A phenylalanine sits on a helix of the target, an HdeA/HdeB family protein from Pontixanthobacter, amid a binding site that mixes hydrophobic and acidic side chains. A 68-residue minibinder lies across this site, and each candidate below makes one or more substitutions in the best design so far. Every structure and binding effect here is computed, with no binder made or tested.

Target sequence: MLNTFKYLPLVVAAAFAVPAAAQSDEEIYEGGVNCGALHSYISGALQDADEQAAGQAFESATRFFMLALVRNEETAENDMQKIVDSLIERIEGMESDTEIEEFIAAGIKRCEAFRESVAEEYDAIEFEDEAQEEPQAEE

Starting binder: MSELEEFLKFILEFSEGSKTMRKQALKMAKSIEKEDNPELKYRLFRILKAQYKIIRKAFKETKKRRKK

Modelled complex:
Amino acid sequence: MLNTFKYLPLVVAAAFAVPAAAQSDEEIYEGGVNCGALHSYISGALQDADEQAAGQAFESATRFFMLALVRNEETAENDMQKIVDSLIERIEGMESDTEIEEFIAAGIKRCEAFRESVAEEYDAIEFEDEAQEEPQAEE
Amino acid sequence: MSELEEFLKFILEFSEGSKTMRKQALKMAKSIEKEDNPELKYRLFRILKAQYKIIRKAFKETKKRRKK
């Protein structure tokens, strides 16, 4: 029975429950949903300010999300939605743009550490083969 | 009807927003369409649609808050 895996993380009460050195499937799932949610928020926030950065954030969020999806397809969408809602609520309680920027920057820094700790899988997940590297140069 | 066609219709309903975001979503949708497993393909399109909605929700809430 212990296939509990489901830590429906109330983790959003803390800043971001992103493991700095994820080793288990559970840790990778949690980093994936939290970092996917953060980058989805960033993409939405940048839509009018920097379209290119918003697009990059969308791609990052999708990659993080896929790390979680392969570990639990049934909960990942719902968990990401809950985390985004909590991010919005937390940021709504902040009074200054500086406080918001520092909060987001800290989250990004933790997600970068998480990404590095799972770099082999993160970089190898090519949704498909659209990694664009079509080494066709042979003739 | 295919999941790609449903996603394209969904994207047309959200014609507002960034062209870059739509281009990235469509790029992902094209990759997903190549998936041979129909159940996995369906789940991936569902997730892509949900992700797009989340991004738009964050966009709207961010603009609303900046009025303060």

At the outset, the binder's second and third helices both reach that phenylalanine, target F58. Substitutions always refer to the binder.

## Candidate 1: position 59

Is F59A bad news for binding?

Prediction: No, it is neutral news. On the third helix, binder F59 rests against target G44, Q47 and D48, while alanine reaches only G44. The ring appears dispensable, perhaps because this partly polar patch offers it little burial. The starting design stays.

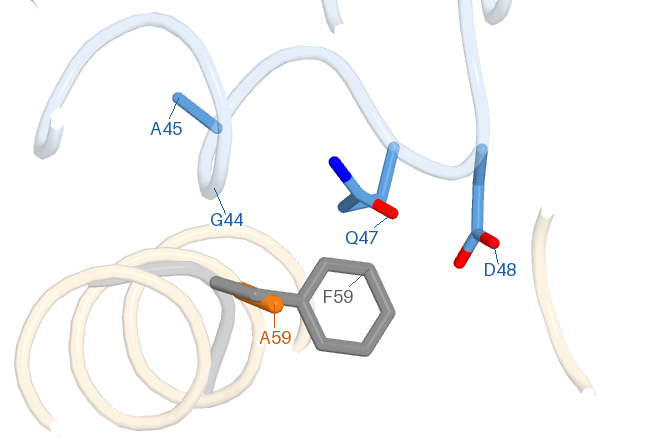
F59A near target G44, A45, Q47 and D48, with the old side chain gray, the new one orange and target residues blue. Throughout, dashed lines are the polar contacts of just the one model drawn; some don't hold up in repeat predictions, and the text doesn't count them.

## Candidate 2: positions 43, 57 and 59

What do R43K, K57R and F59A together do to affinity?

Prediction: They raise it. All three lie on the third helix. Binder K43 keeps the salt bridge to target E73 and also lies against target L69. Binder R57 keeps the bridge to target D85 and adds a hydrogen bond to target Q81, as arginine's branched tip allows. Since F59A alone is neutral, the basic substitutions probably contribute, though their shares are unknown. All three are carried forward.

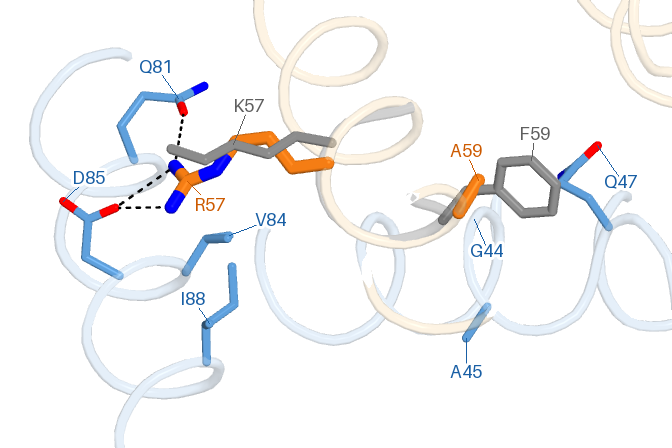
K57R and F59A near target G44, Q47, Q81 and D85.

## Candidate 3: position 63

Is K63P deleterious to binding?

Prediction: Yes, deleterious. Binder K63 only grazes target D48, and proline makes no lasting contact. So small a loss hardly explains the result. More likely, proline, which lacks a backbone amide hydrogen, disturbs the third helix. K63 stays.

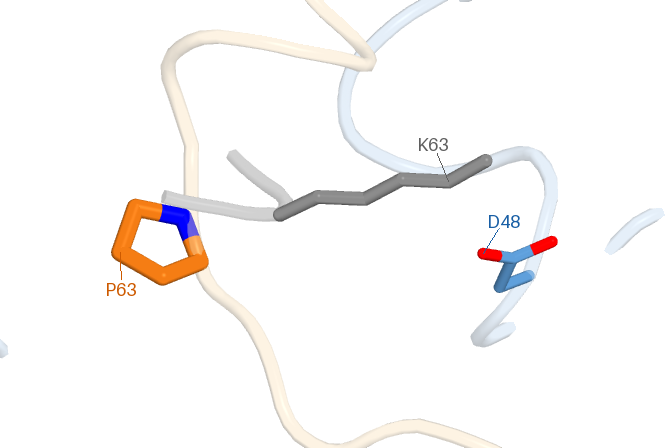
K63P near target D48.

## Candidate 4: position 51

Is Q51L tolerated without loss of affinity?

Prediction: No, affinity is lost. From the middle of the third helix, binder Q51 hydrogen-bonds to target T62 and to the backbone of target F58. Leucine fits against the same residues and also reaches target F65, but forms neither bond. The extra hydrophobic contact apparently cannot replace those polar links, and Q51 stays.

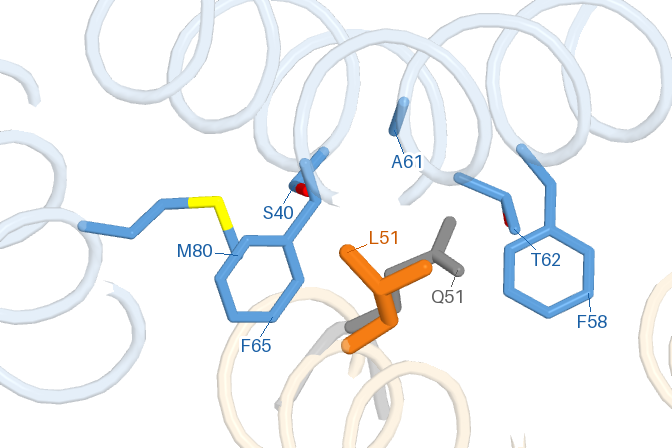
Q51L among target F58, A61, T62 and F65.

## Candidate 5: positions 57 and 58

If the best design so far acquires R57A and A58G, which way does binding move?

Prediction: Downward, most likely. Alanine at binder position 57 touches target I88 but gives up the links to target Q81 and D85. Glycine at 58 removes the methyl group that sits against target Y41 and G44. Either loss could matter, and neither substitution is kept.

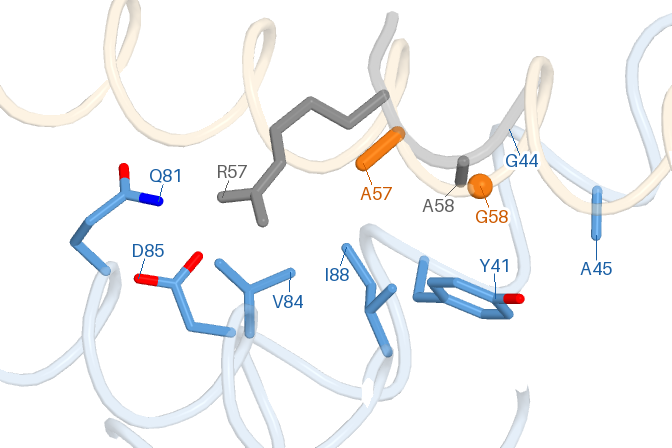
R57A and A58G near target Y41, G44, Q81, D85 and I88.

## Candidate 6: positions 10 and 24

Are F10L and Q24Y bad news for binding?

Prediction: No, good news: binding rises. On the second helix, binder Q24 touches target G55, whereas tyrosine spreads across target G55, F58 and E59. A glycine leaves room on a helix for a flat ring, which makes this a plausible source of the gain. F10L, on the first helix, has no lasting target contact before or after, but could act through the binder's fold. Both are carried forward.

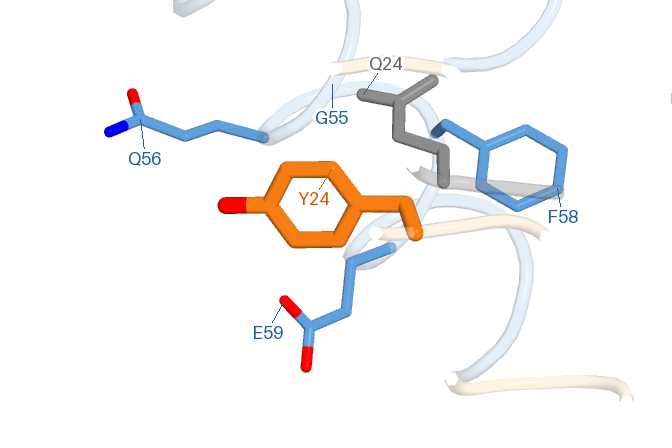
Q24Y near target G55, F58 and E59, with the old binder laid onto the new pose.

## Candidate 7: position 27

What does K27Q do to affinity?

Prediction: It leaves it about the same. Binder K27, on the second helix, lies against target D129. Glutamine keeps that contact and adds target F127, while binder T20 loses touch with target E51. The positive charge seems unnecessary here, but with no gain, K27 stays.

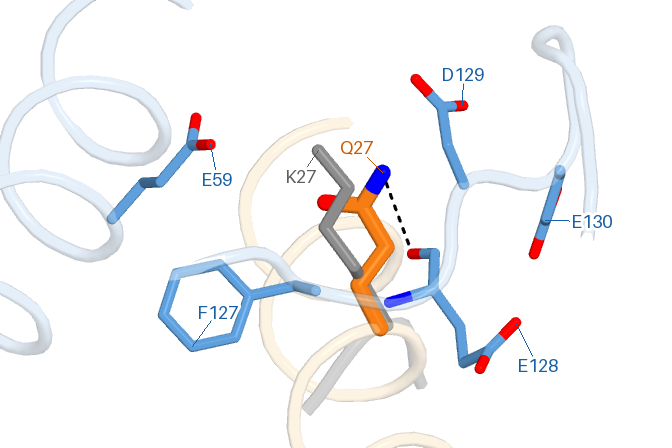
K27Q near target E59, F127 and D129.

## Candidate 8: positions 25, 58 and 65

Is the combination of A25R, A58T and R65T deleterious to binding?

Prediction: Yes, severely. Near the end of the third helix, binder R65 forms a salt bridge to target D97, hydrogen-bonds to the backbone of target M94 and leans on target I100. The short threonine loses all of this. Binder T58 still meets target Y41 and G44, while binder R25 merely brushes target Q47 and F58, and binder Y24 slips off F58. Losing R65 is an obvious suspect, but crowding from the two larger residues could also contribute. None is kept.

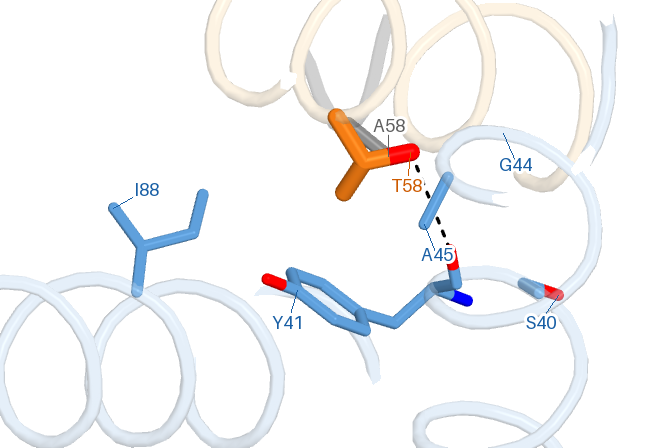
A58T near target Y41, G44 and A45.

## Candidate 9: position 61

Is E61D tolerated without loss of affinity?

Prediction: Yes, with affinity essentially unchanged. On the third helix, both acids touch target I88 and sit near the like charge of target E92. Aspartate adds a hydrogen bond to target Y41, which seems to bring little net benefit. E61 stays.

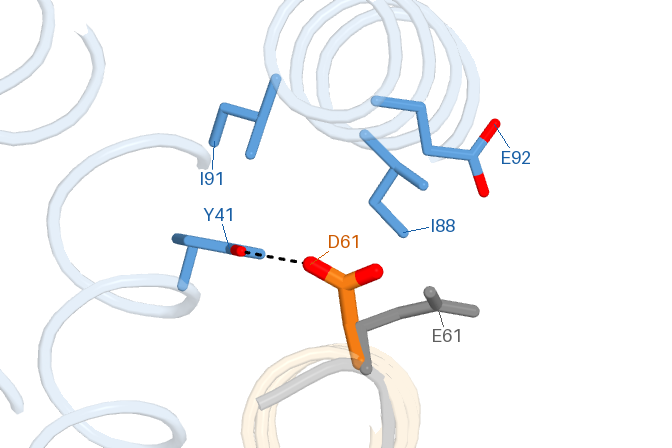
E61D near target Y41, I88 and E92.

## Candidate 10: positions 55 and 57

If the best design so far acquires I55V and R57P, which way does binding move?

Prediction: Downward, most likely. The shorter valine at binder position 55 keeps target G44 and F58 but no longer reaches target S43. Proline at 57 gives up arginine's contacts with target Q81, D85 and I88, and may bend the third helix. As in candidate 5, R57 is lost alongside another change, so its share remains uncertain. Neither substitution is kept.

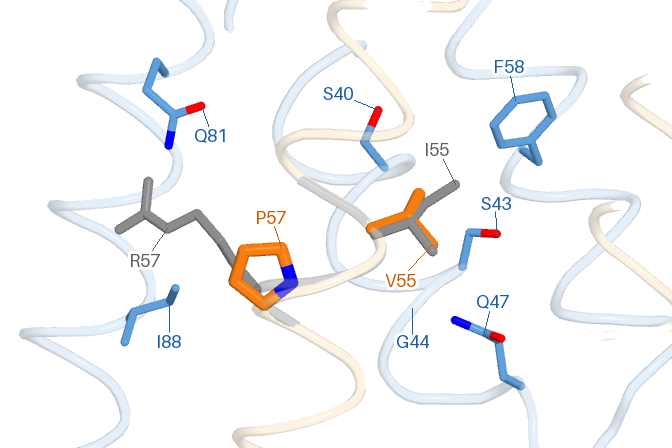
I55V and R57P near target S43, G44, F58, Q81 and I88.

## Candidate 11: position 17

Is G17L bad news for binding?

Prediction: No, very good news: binding rises sharply. Binder G17 ends the first helix without a lasting target contact, and leucine only skims target Q47. The bigger change is next door: binder S18 now hydrogen-bonds to Q47, and binder T20 rests against that residue and bonds to its backbone. Replacing flexible glycine may settle the turn between the first two helices into a shape that grips Q47. G17L is carried forward.

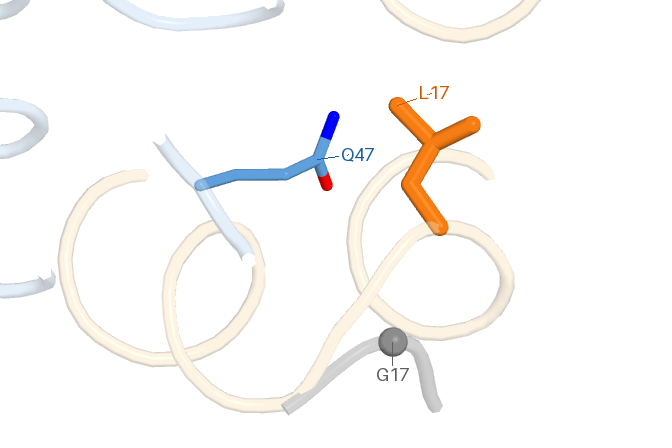
G17L near target Q47, with the old binder laid onto the new pose.

## Candidate 12: position 58

What does A58G alone do to affinity?

Prediction: It reduces it. Binder A58 sits snugly against target Y41 and G44, which glycine only grazes. With the substitution now isolated, the methyl group looks useful, probably for filling a shallow space and supporting the helix. A58 stays.

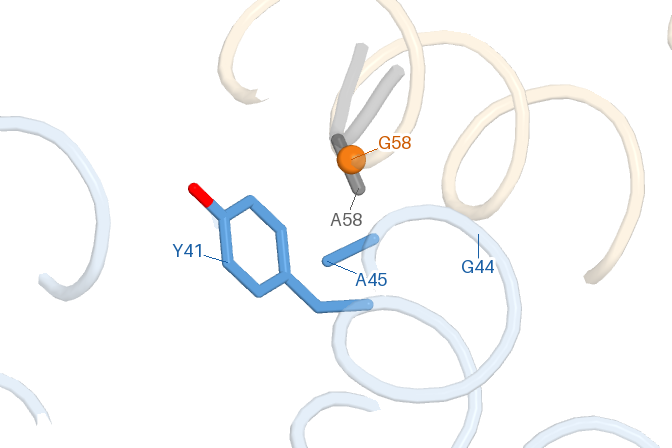
A58G near target Y41, G44 and A45.

## Candidate 13: positions 21 and 50

Are M21L and A50M together deleterious to binding?

Prediction: Yes, strongly. On the second helix, leucine at binder position 21 keeps target Q47 and adds target A54 and F58. On the third, methionine at 50 extends beyond target F65 to L69, A76, E77 and M80. Yet binder T20 loses its hold on target Q47, and binder F14 leaves target F58. The new side chains may gain their contacts by displacing more useful ones. Neither is kept.

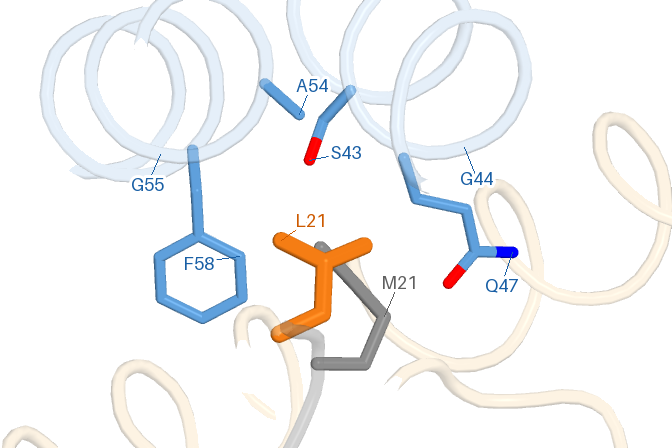
M21L near target Q47, A54 and F58.

## Candidate 14: positions 18, 21 and 61

Are S18T, M21L and E61I tolerated without loss of affinity?

Prediction: No, a great deal is lost. In the turn, binder T18 bonds to target Q47 through backbone, altering serine's link. Binder L21 again reaches target A54 and F58. Binder I61 keeps target I88 and removes the like charge near target E92, which ought to be favorable. As in candidate 13, binder T20 lets go of Q47 and binder F14 of F58. That casts suspicion on the shared M21L, though it is never tried alone. None is kept.

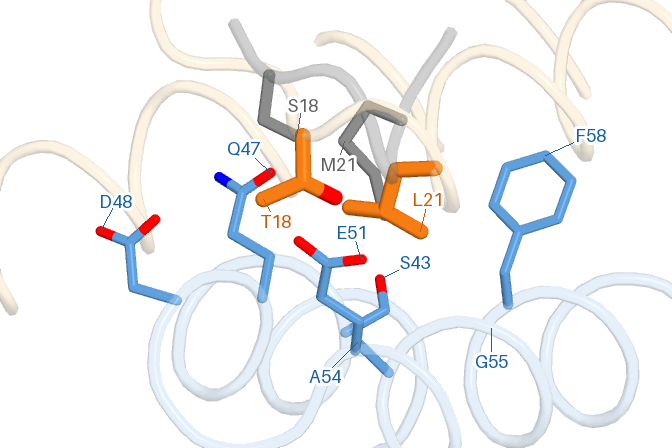
M21L and S18T near target Q47, E51, A54 and F58.

## Candidate 15: position 64

If the best design so far acquires K64R, which way does binding move?

Prediction: Probably nowhere. Binder K64, late in the third helix, forms a salt bridge with target E92, which arginine scarcely reaches. This peripheral bridge seems to add little, perhaps because water competes for both charges. K64 stays.

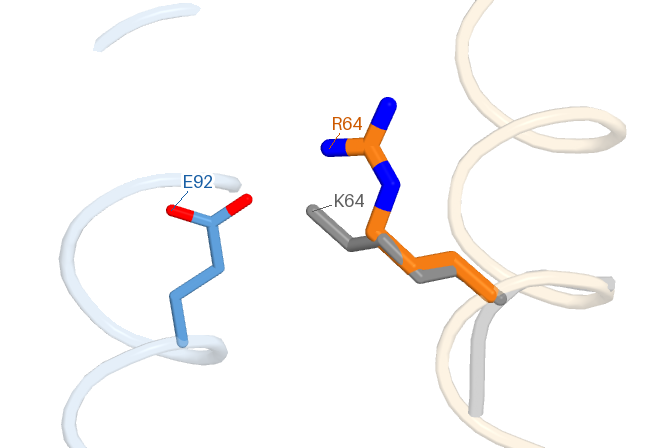
K64R near target E92.

## Candidate 16: position 18

Is S18R bad news for binding?

Prediction: Yes, binding suffers badly. Arginine gains salt bridges to target D48 and E51 but drops serine's hydrogen bond to target Q47. Binder T20 also comes away from Q47, and binder F14 from target F58. The close fit of a small residue in this turn appears to be worth more than complementary charge. S18 stays.

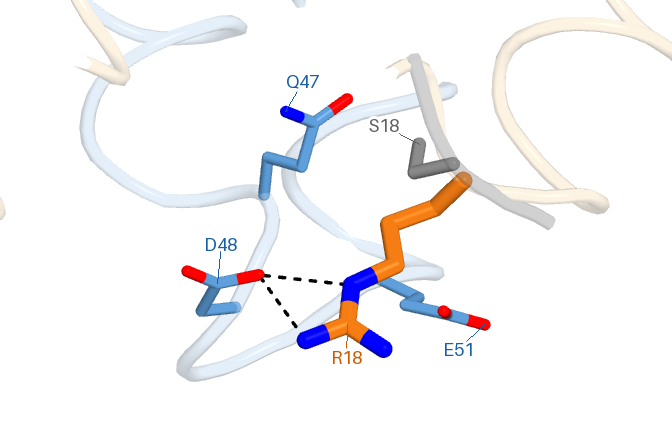
S18R near target Q47, D48 and E51.

## Candidate 17: positions 22 and 43

What do R22N and K43L together do to affinity?

Prediction: They reduce it greatly. Binder K43 lays its carbon chain along target M66, L69 and V70 and pairs its charge with target E73. Leucine touches only L69 and E73, with no salt bridge. R22N, on the second helix, loses just a faint contact with target Q136, but nearby binder T20 releases target Q47 and binder K23 loses its bridge to target E51. Either substitution could be responsible, and neither is kept.

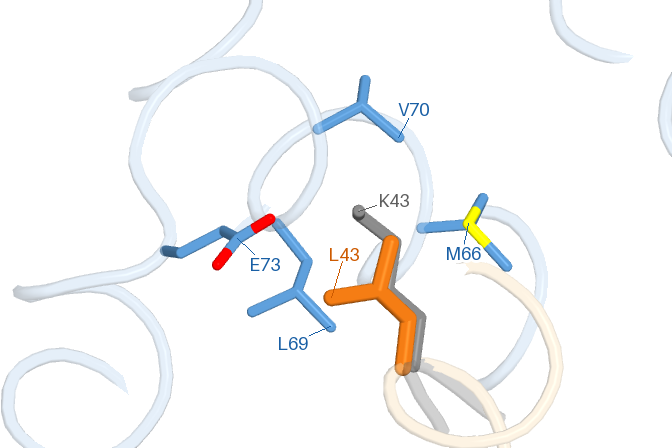
K43L near target M66, L69, V70 and E73.

## What this target wants from a binder

The best design overall is candidate 11, which carries F10L, G17L, Q24Y, R43K, K57R and F59A and is predicted to bind far better than the starting design.

Final binder: MSELEEFLKLILEFSELSKTMRKYALKMAKSIEKEDNPELKYKLFRILKAQYKIIRRAAKETKKRRKK

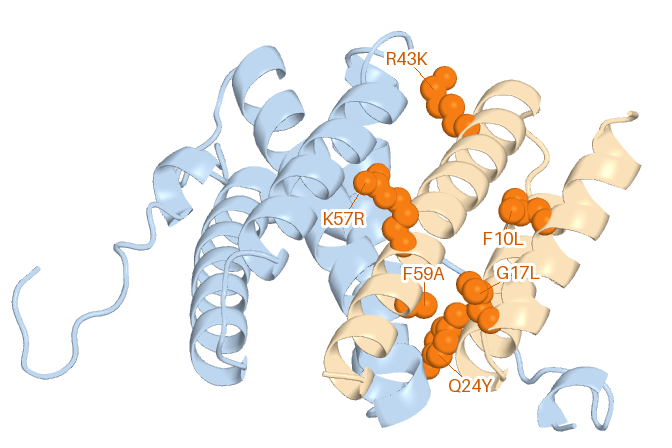
The final complex, with the target pale blue, the binder pale orange and side chains that differ from the start as orange spheres.

The predictions favor hydrophobic and aromatic side chains around target F58, supplied by binder F14, Y24, M28 and I55, with binder Q51 adding hydrogen bonds to the F58 backbone and target T62. Binder I47 and I54 extend the hydrophobic surface toward target F65 and M80. Binder position 58 suits alanine over glycine, while 59 needs no ring.

At target Q47, the predictions favor a turn with leucine at binder position 17 and small hydrogen-bonding residues, S18 and T20, just after it. Around the edge, they favor long basic side chains at binder positions 43, 57 and 65, facing target E73, D85 and D97, although these are only ever changed in combinations. Binder positions 27, 61 and 64 tolerate the mild swaps tried.

The predictions argue against proline in the third helix, leucine in place of binder Q51, arginine at binder position 18 and, less certainly, M21L. Above all, they disfavor new contacts that come at the cost of the hold on target Q47 and F58.